# A nanobody against an Enterococcus nucleotide kinase

A leucine on one of the target's helices sits at the centre of this binding site, with the nanobody's framework and loops gathered around it. The target is a nucleotide kinase from Enterococcus. Every structure here is computed, and each verdict on binding comes from those models, not from measurement.

Target sequence: MKKLILISGTMGIGKSTITEELSKQTKQSVYLDGDWCWMMNPFIVNEENKDMVINNIHFLLNSFINNSMINVIYFCWVMDEQKIVDRVLNGIALEDIDVQHSSLIASPEKLQKNFEGDITTGKRTLSDLQRSLDRLPKYTELRSRKIDISHYSVAETVSKIRKIILASS

Starting nanobody: QVQLQESGGGLVQPGGSLRLSCIASGRTSDIYVVGWFRQVPGKERTFVSGISWGSGSAYYVNSVKGRFTISRDRAKNTVYLQMNSLKPEDTAVYYCAASEEGEPKDYWGQGTQVTVSS

Residues are numbered sequentially along each chain, not by an antibody scheme. In the starting model, the target's Leu126 touches the binder's Val33, Phe37 and Phe47, and its backbone forms hydrogen bonds with the binder's Ser99 and Asp106. Each design edits the current lead, meaning the best sequence so far, and is compared with it. All edits are to the binder.

## The loops flanking Leu126

The first design makes the edit D30G in CDR1, and the prediction is a probable gain in affinity. Neither aspartate nor glycine keeps a steady contact with the target here, although elsewhere the binder's Tyr59 gains a hydrogen bond to the target's Asp134. Glycine may let the loop settle differently, but the local contacts do not explain the gain. D30G is carried forward.

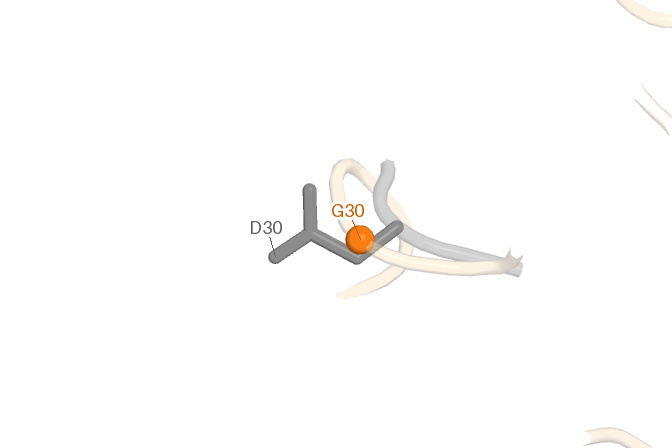
D30G, with the old side chain in gray and the new residue in orange; target residues, blue in these close-ups, are too distant to appear. Only one of the repeated predictions is pictured each time, with dashes for its possible hydrogen bonds; the discussion ignores those that don't recur across predictions.

With D106G in CDR3, the model flags a possible large loss of affinity. In the current lead, Asp106 rests against the target's Thr125 and Leu126 and hydrogen-bonds to the Leu126 backbone. The glycine variant has no reliable docked position. Removing the side chain probably costs that close fit and may also loosen the loop. Aspartate stays.

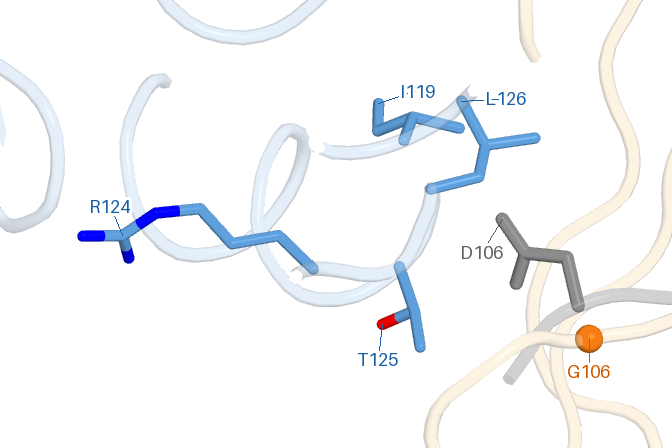
D106G, overlaid on the lead's pose beside target Ile119, Arg124, Thr125 and Leu126.

In terms of predicted binding, Y32D with E103H is an improvement over the current lead. In CDR1, Tyr32 simply lies against the target's Ser127, whereas Asp32 hydrogen-bonds to it. In CDR3, position 103 only grazes the target's Thr125 with either side chain. The binder's Ser99 also gains a hydrogen bond to Ser127, and its Trp108 now touches the target's Thr120. A serine hydroxyl plausibly suits a polar partner, though the two edits cannot be credited separately. Both are kept.

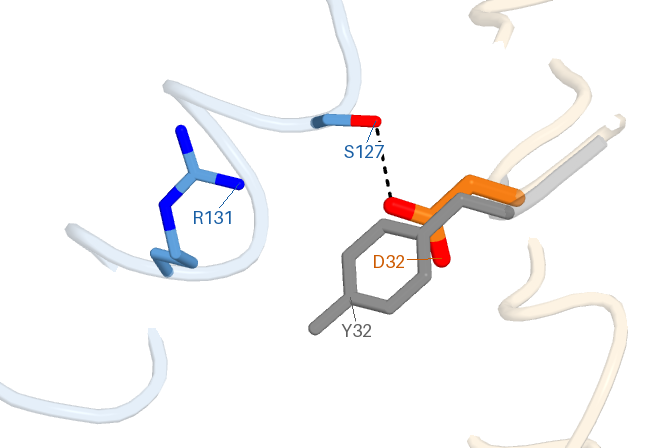
Y32D, shown with target Ser127 and Arg131.

## The helix face and the Leu126 backbone

The next design pairs S57H with Y59F in CDR2, and the models point to a probable gain in affinity. Ser57 has no lasting contact, and His57 just brushes the target's Gln130. Tyr59 lies on the target's Gln130 and Leu133 and bonds to Asp134. Phe59, lacking the hydroxyl, gives up that bond but extends its packing to Leu129. Elsewhere, the binder's Phe37 loses a contact with the target's Thr120. A nonpolar ring may suit this pair of leucines well enough to offset the lost bond, but His57 could also contribute. Both edits join the lead.

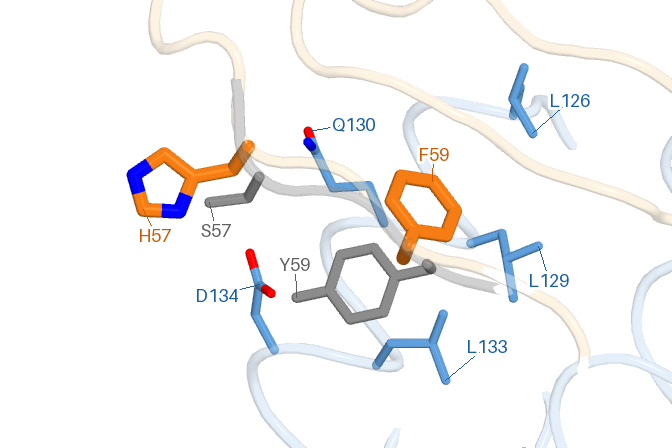
Y59F and S57H, with target Leu126, Leu129, Gln130, Leu133 and Asp134.

S99T with D106E, both in CDR3, raises the prospect of a large loss in modelled affinity. Ser99 sits against the target's Ser127, bonding to it and to the backbone of Leu126 and Ser127, while Asp106 lies on Thr125 and also bonds to the Leu126 backbone. The variant cannot be placed with confidence. Each edit adds just one carbon, but hydrogen bonds depend on distance and angle, so either could upset this arrangement. Neither is kept.

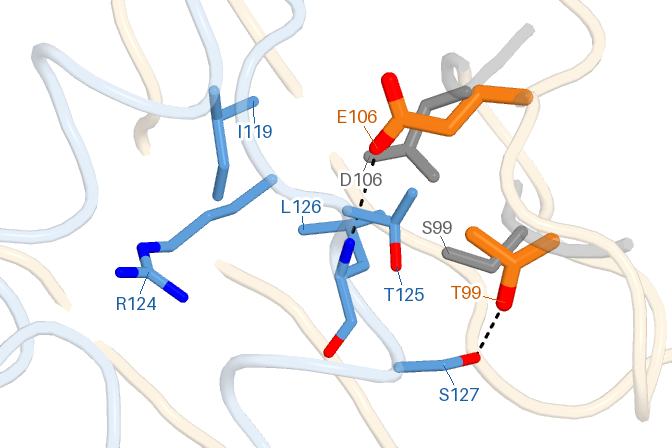
S99T and D106E, with target Ile119 and the stretch from Arg124 to Ser127.

For expected binding, V33W with F59Y is a long step backward. Val33 in CDR1 nestles among the target's Leu126, Ser127 and Gln130, and Phe59 covers Leu129, Gln130 and Leu133. After the edits, no dependable complex emerges. Earlier leads accommodate tyrosine at 59, so suspicion falls mainly on the bulky tryptophan, although it is not tested alone. The lead is unchanged.

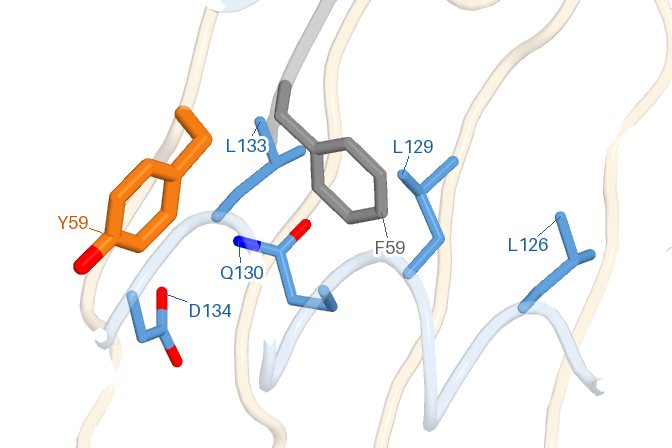
F59Y, with target Leu126, Leu129, Gln130, Leu133 and Asp134.

## The floor beneath Leu126

G35F in CDR1 with P104L in CDR3 reads as a probable large loss in predicted affinity. Gly35 makes only slight contact with the target's Leu126, and Pro104 skims Gly122 and Thr125. The model finds no convincing pose for the variant. A residue with little contact may still matter by leaving room, and a phenyl ring at 35 could take the space Leu126 needs. Losing proline could also alter CDR3. Both edits are dropped.

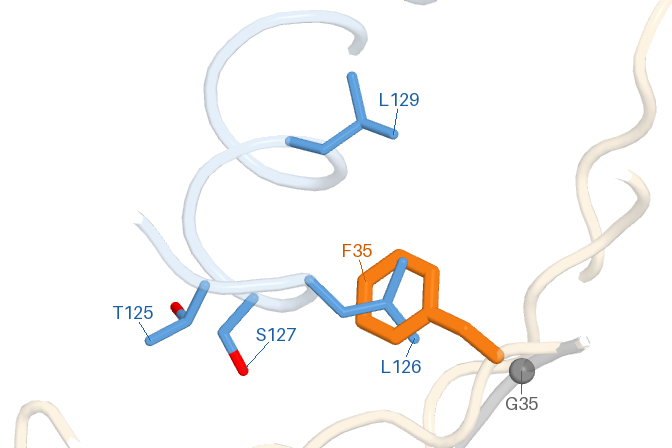
G35F, overlaid on the lead's pose near target Thr125, Leu126, Ser127 and Leu129.

For G35R with A97G, the computed warning is a possible steep fall in affinity. Gly35 and the CDR3 residue Ala97 both lie at the fringe of contact with the target's Leu126, and the variant's position on the target is uncertain. Arginine would put a long, charged side chain beside a hydrophobic one, while glycine at 97 removes a methyl group that may support the loop. Either could be responsible, and the lead stands.

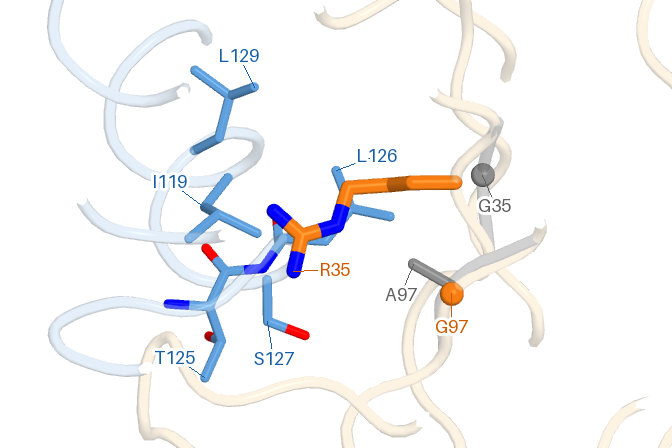
G35R and A97G, overlaid on the lead's pose with target Ile119, Thr125, Leu126, Ser127 and Leu129.

## Around Ser127 and Thr125

In predicted binding, D32H is neither a gain nor a loss relative to the current lead. Histidine hydrogen-bonds to the target's Ser127 as aspartate does, though the binder's Ser99 loses one of its bonds to that serine. This suggests that a negative charge is not essential at position 32. With nothing gained, Asp32 remains.

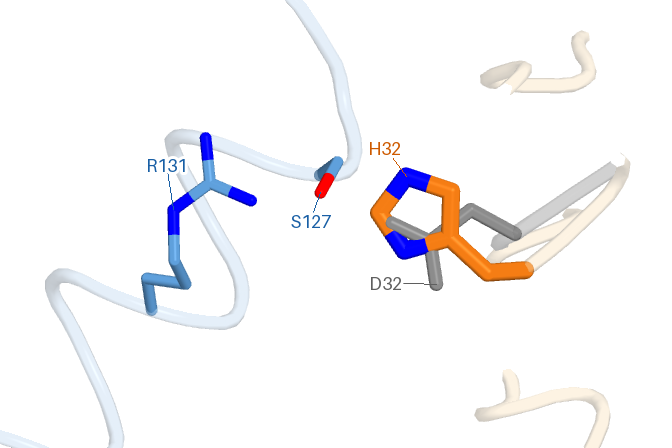
D32H, shown with target Ser127 and Arg131.

V33A with D106Y probably brings a large loss of affinity, according to the models. Ala33 still reaches the target's Leu126 but loses valine's contacts with Ser127 and Gln130. Tyr106 keeps the contact with Thr125 and the bond to the Leu126 backbone, and adds packing on Leu126.

The rest of the interface shifts. The binder's Phe37, Thr46 and Phe47 lose touch with the target's Leu126, Glu116 and Gln112, respectively. In exchange, Asp32 packs against Ser127, Thr46 against Thr120 and Phe47 against Ile119. Shrinking one side chain while enlarging another may tilt the nanobody into a poorer fit. The design is set aside.

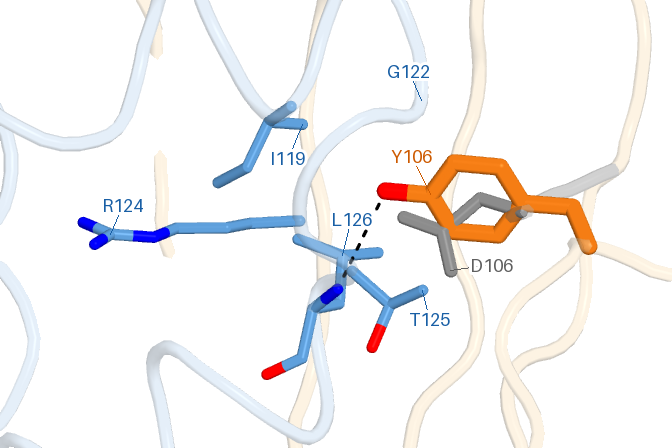
D106Y, with target Ile119, Gly122, Arg124, Thr125 and Leu126.

The model marks H57T with S99F as a possible severe loss of affinity. His57 has only a glancing contact with the target's Gln130, whereas Ser99 bonds to Ser127 and the adjoining backbone. No trustworthy pose remains. Phenylalanine is much larger than serine and has no hydroxyl, making it the likelier cause, though the pairing leaves that unproven. Neither edit is adopted.

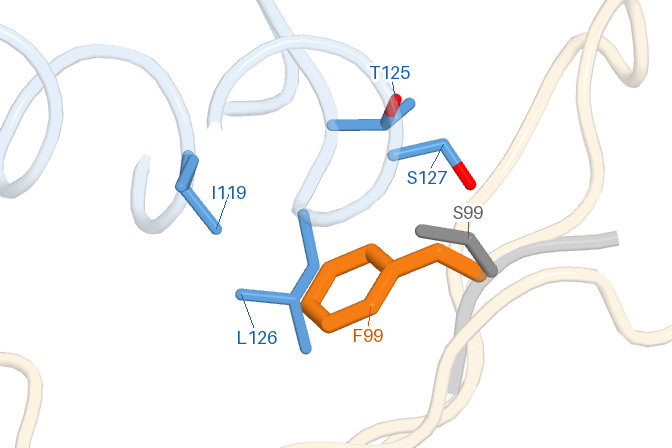
S99F, overlaid on the lead's pose with target Ile119, Thr125, Leu126 and Ser127.

V34L with P104H leaves expected binding about level with the current lead. Position 34 in CDR1 stays marginally in touch with the target's Leu126, as does position 104 with Gly122 and Thr125. The binder's Phe37 loses its packing on Leu126, and Ser99 loses a bond to Ser127, at no evident cost. Proline therefore seems dispensable at 104, which points toward G35F as the problem in the earlier pair. The lead keeps Val34 and Pro104.

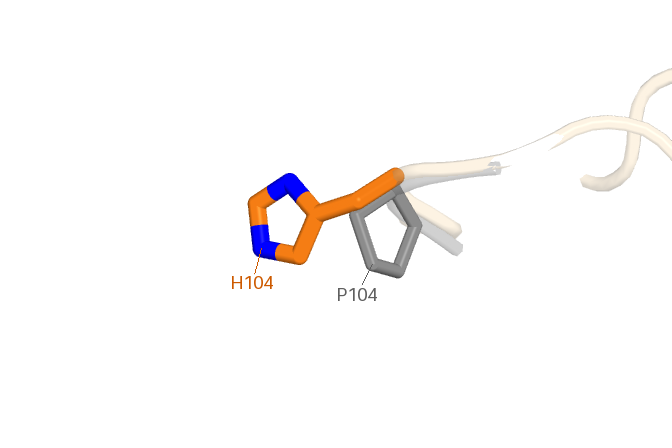
P104H, with no target residue close enough to be drawn.

For F59P with S99R, the prediction is a probable large drop in affinity. Phe59 normally spans the target's Leu129, Gln130 and Leu133, and Ser99 meets the Leu126 and Ser127 backbone. The variant fails to dock convincingly. Proline removes the aromatic surface and may distort its strand, while arginine is probably too long for serine's place. Both are discarded.

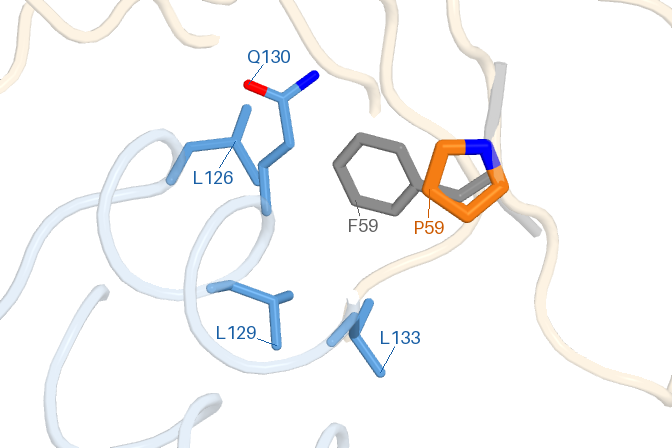
F59P, overlaid on the lead's pose with target Leu126, Leu129, Gln130 and Leu133.

D32S with K105F is flagged for a possible large loss in computed affinity. Asp32 bonds to the target's Ser127, and Lys105 in CDR3 lies against the target's loop at Gly122. The edited nanobody has no well-defined pose. Serine may be too short to make the bond, or a rigid ring may fit poorly where flexible lysine sits. The causes cannot be separated, and the lead holds.

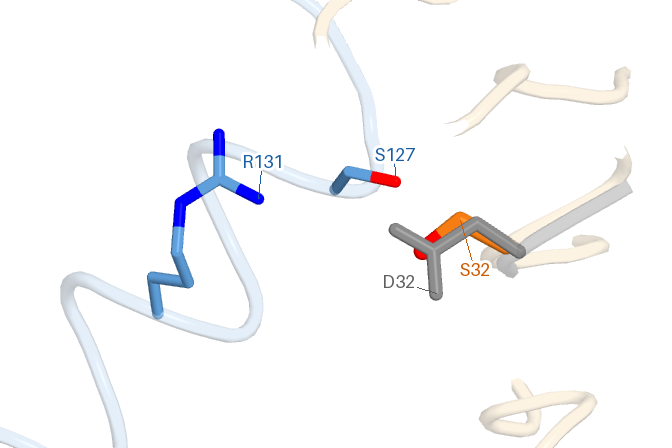
D32S, overlaid on the lead's pose near target Ser127 and Arg131.

In modelled binding, D32N with V33Q falls far behind the current lead. Yet Asn32 retains the hydrogen bond to the target's Ser127, and Gln33 touches Leu126, Ser127 and Gln130 just as valine does. The contacts do not explain the loss. One possibility is that a flexible, polar glutamine is a poorer neighbour for Leu126 than compact valine. Neither edit is carried forward.

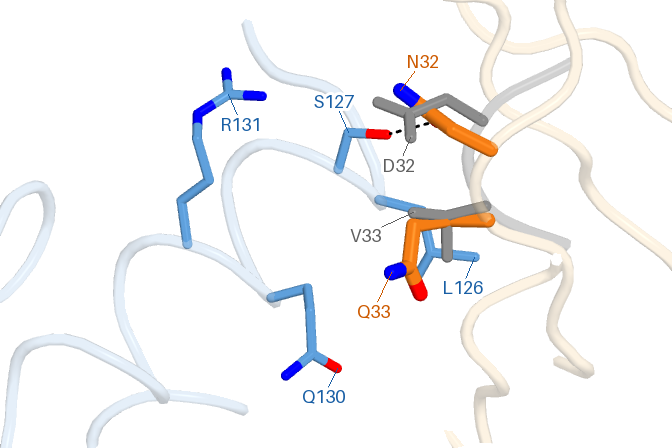
V33Q and D32N, with target Leu126, Ser127, Gln130 and Arg131.

G35T with S99D is predicted to cause a probable large loss of affinity. Gly35 lies just within reach of the target's Leu126, Ser99 bonds to Ser127 and the nearby backbone, and the variant yields no credible complex. Threonine may crowd the leucine. Aspartate, unlike serine, cannot ordinarily donate a hydrogen bond from its side chain, and its charge would be costly to bury. The lead is retained.

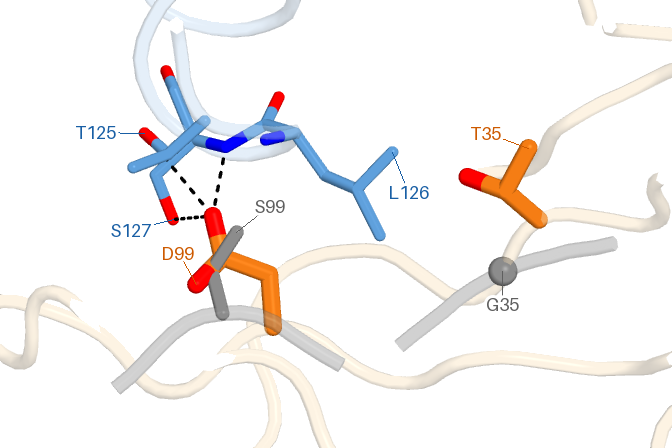
S99D and G35T, with target Thr125, Leu126 and Ser127.

## The whole interface

The best design overall carries D30G, Y32D, S57H, Y59F and E103H. Its interface is modelled with confidence, and its predicted binding is far better than that of the starting nanobody.

Final nanobody: QVQLQESGGGLVQPGGSLRLSCIASGRTSGIDVVGWFRQVPGKERTFVSGISWGSGHAFYVNSVKGRFTISRDRAKNTVYLQMNSLKPEDTAVYYCAASEEGHPKDYWGQGTQVTVSS

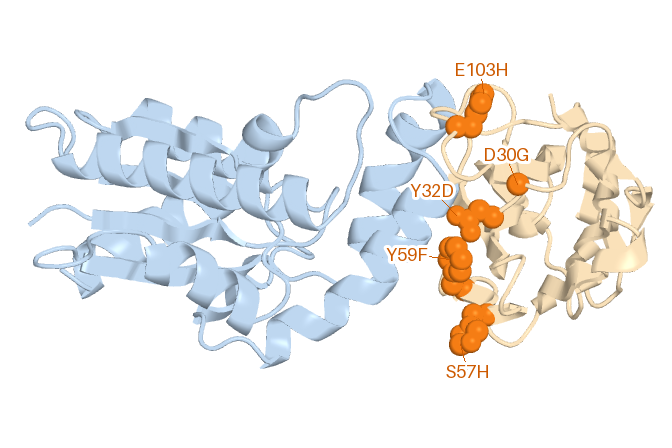
The final complex, with the target in pale blue, the binder in pale orange and the side chains that differ from the start as orange spheres.

The binder's framework supplies much of the interface and is never edited in these designs. Phe37 and Trp108 cover the target's Ile119, Phe37 and Phe47 flank Leu126, and Thr46 and Phe47 meet Glu116. Asn62 hydrogen-bonds to the target's Glu109, and Tyr60 makes a backbone hydrogen bond with Gln112.

In the binder's loops, the predictions favor a close fit around the target's Leu126: compact, nonpolar valine at 33, glycine at 35, and serine at 99 and aspartate at 106 to meet the backbone. They favor a hydrogen-bonding partner for Ser127 at 32, with aspartate and histidine about equal, and an aromatic ring at 59 over Leu129 and Leu133. Glycine is preferred to aspartate at 30, for unclear reasons, while 34 and 104 show some tolerance.

The predictions argue against adding bulk at 33, 35 or 99, shrinking Val33 or making it polar, and replacing Asp106. Of these, only D106G is tested alone, so the other cautions are inferences from paired edits.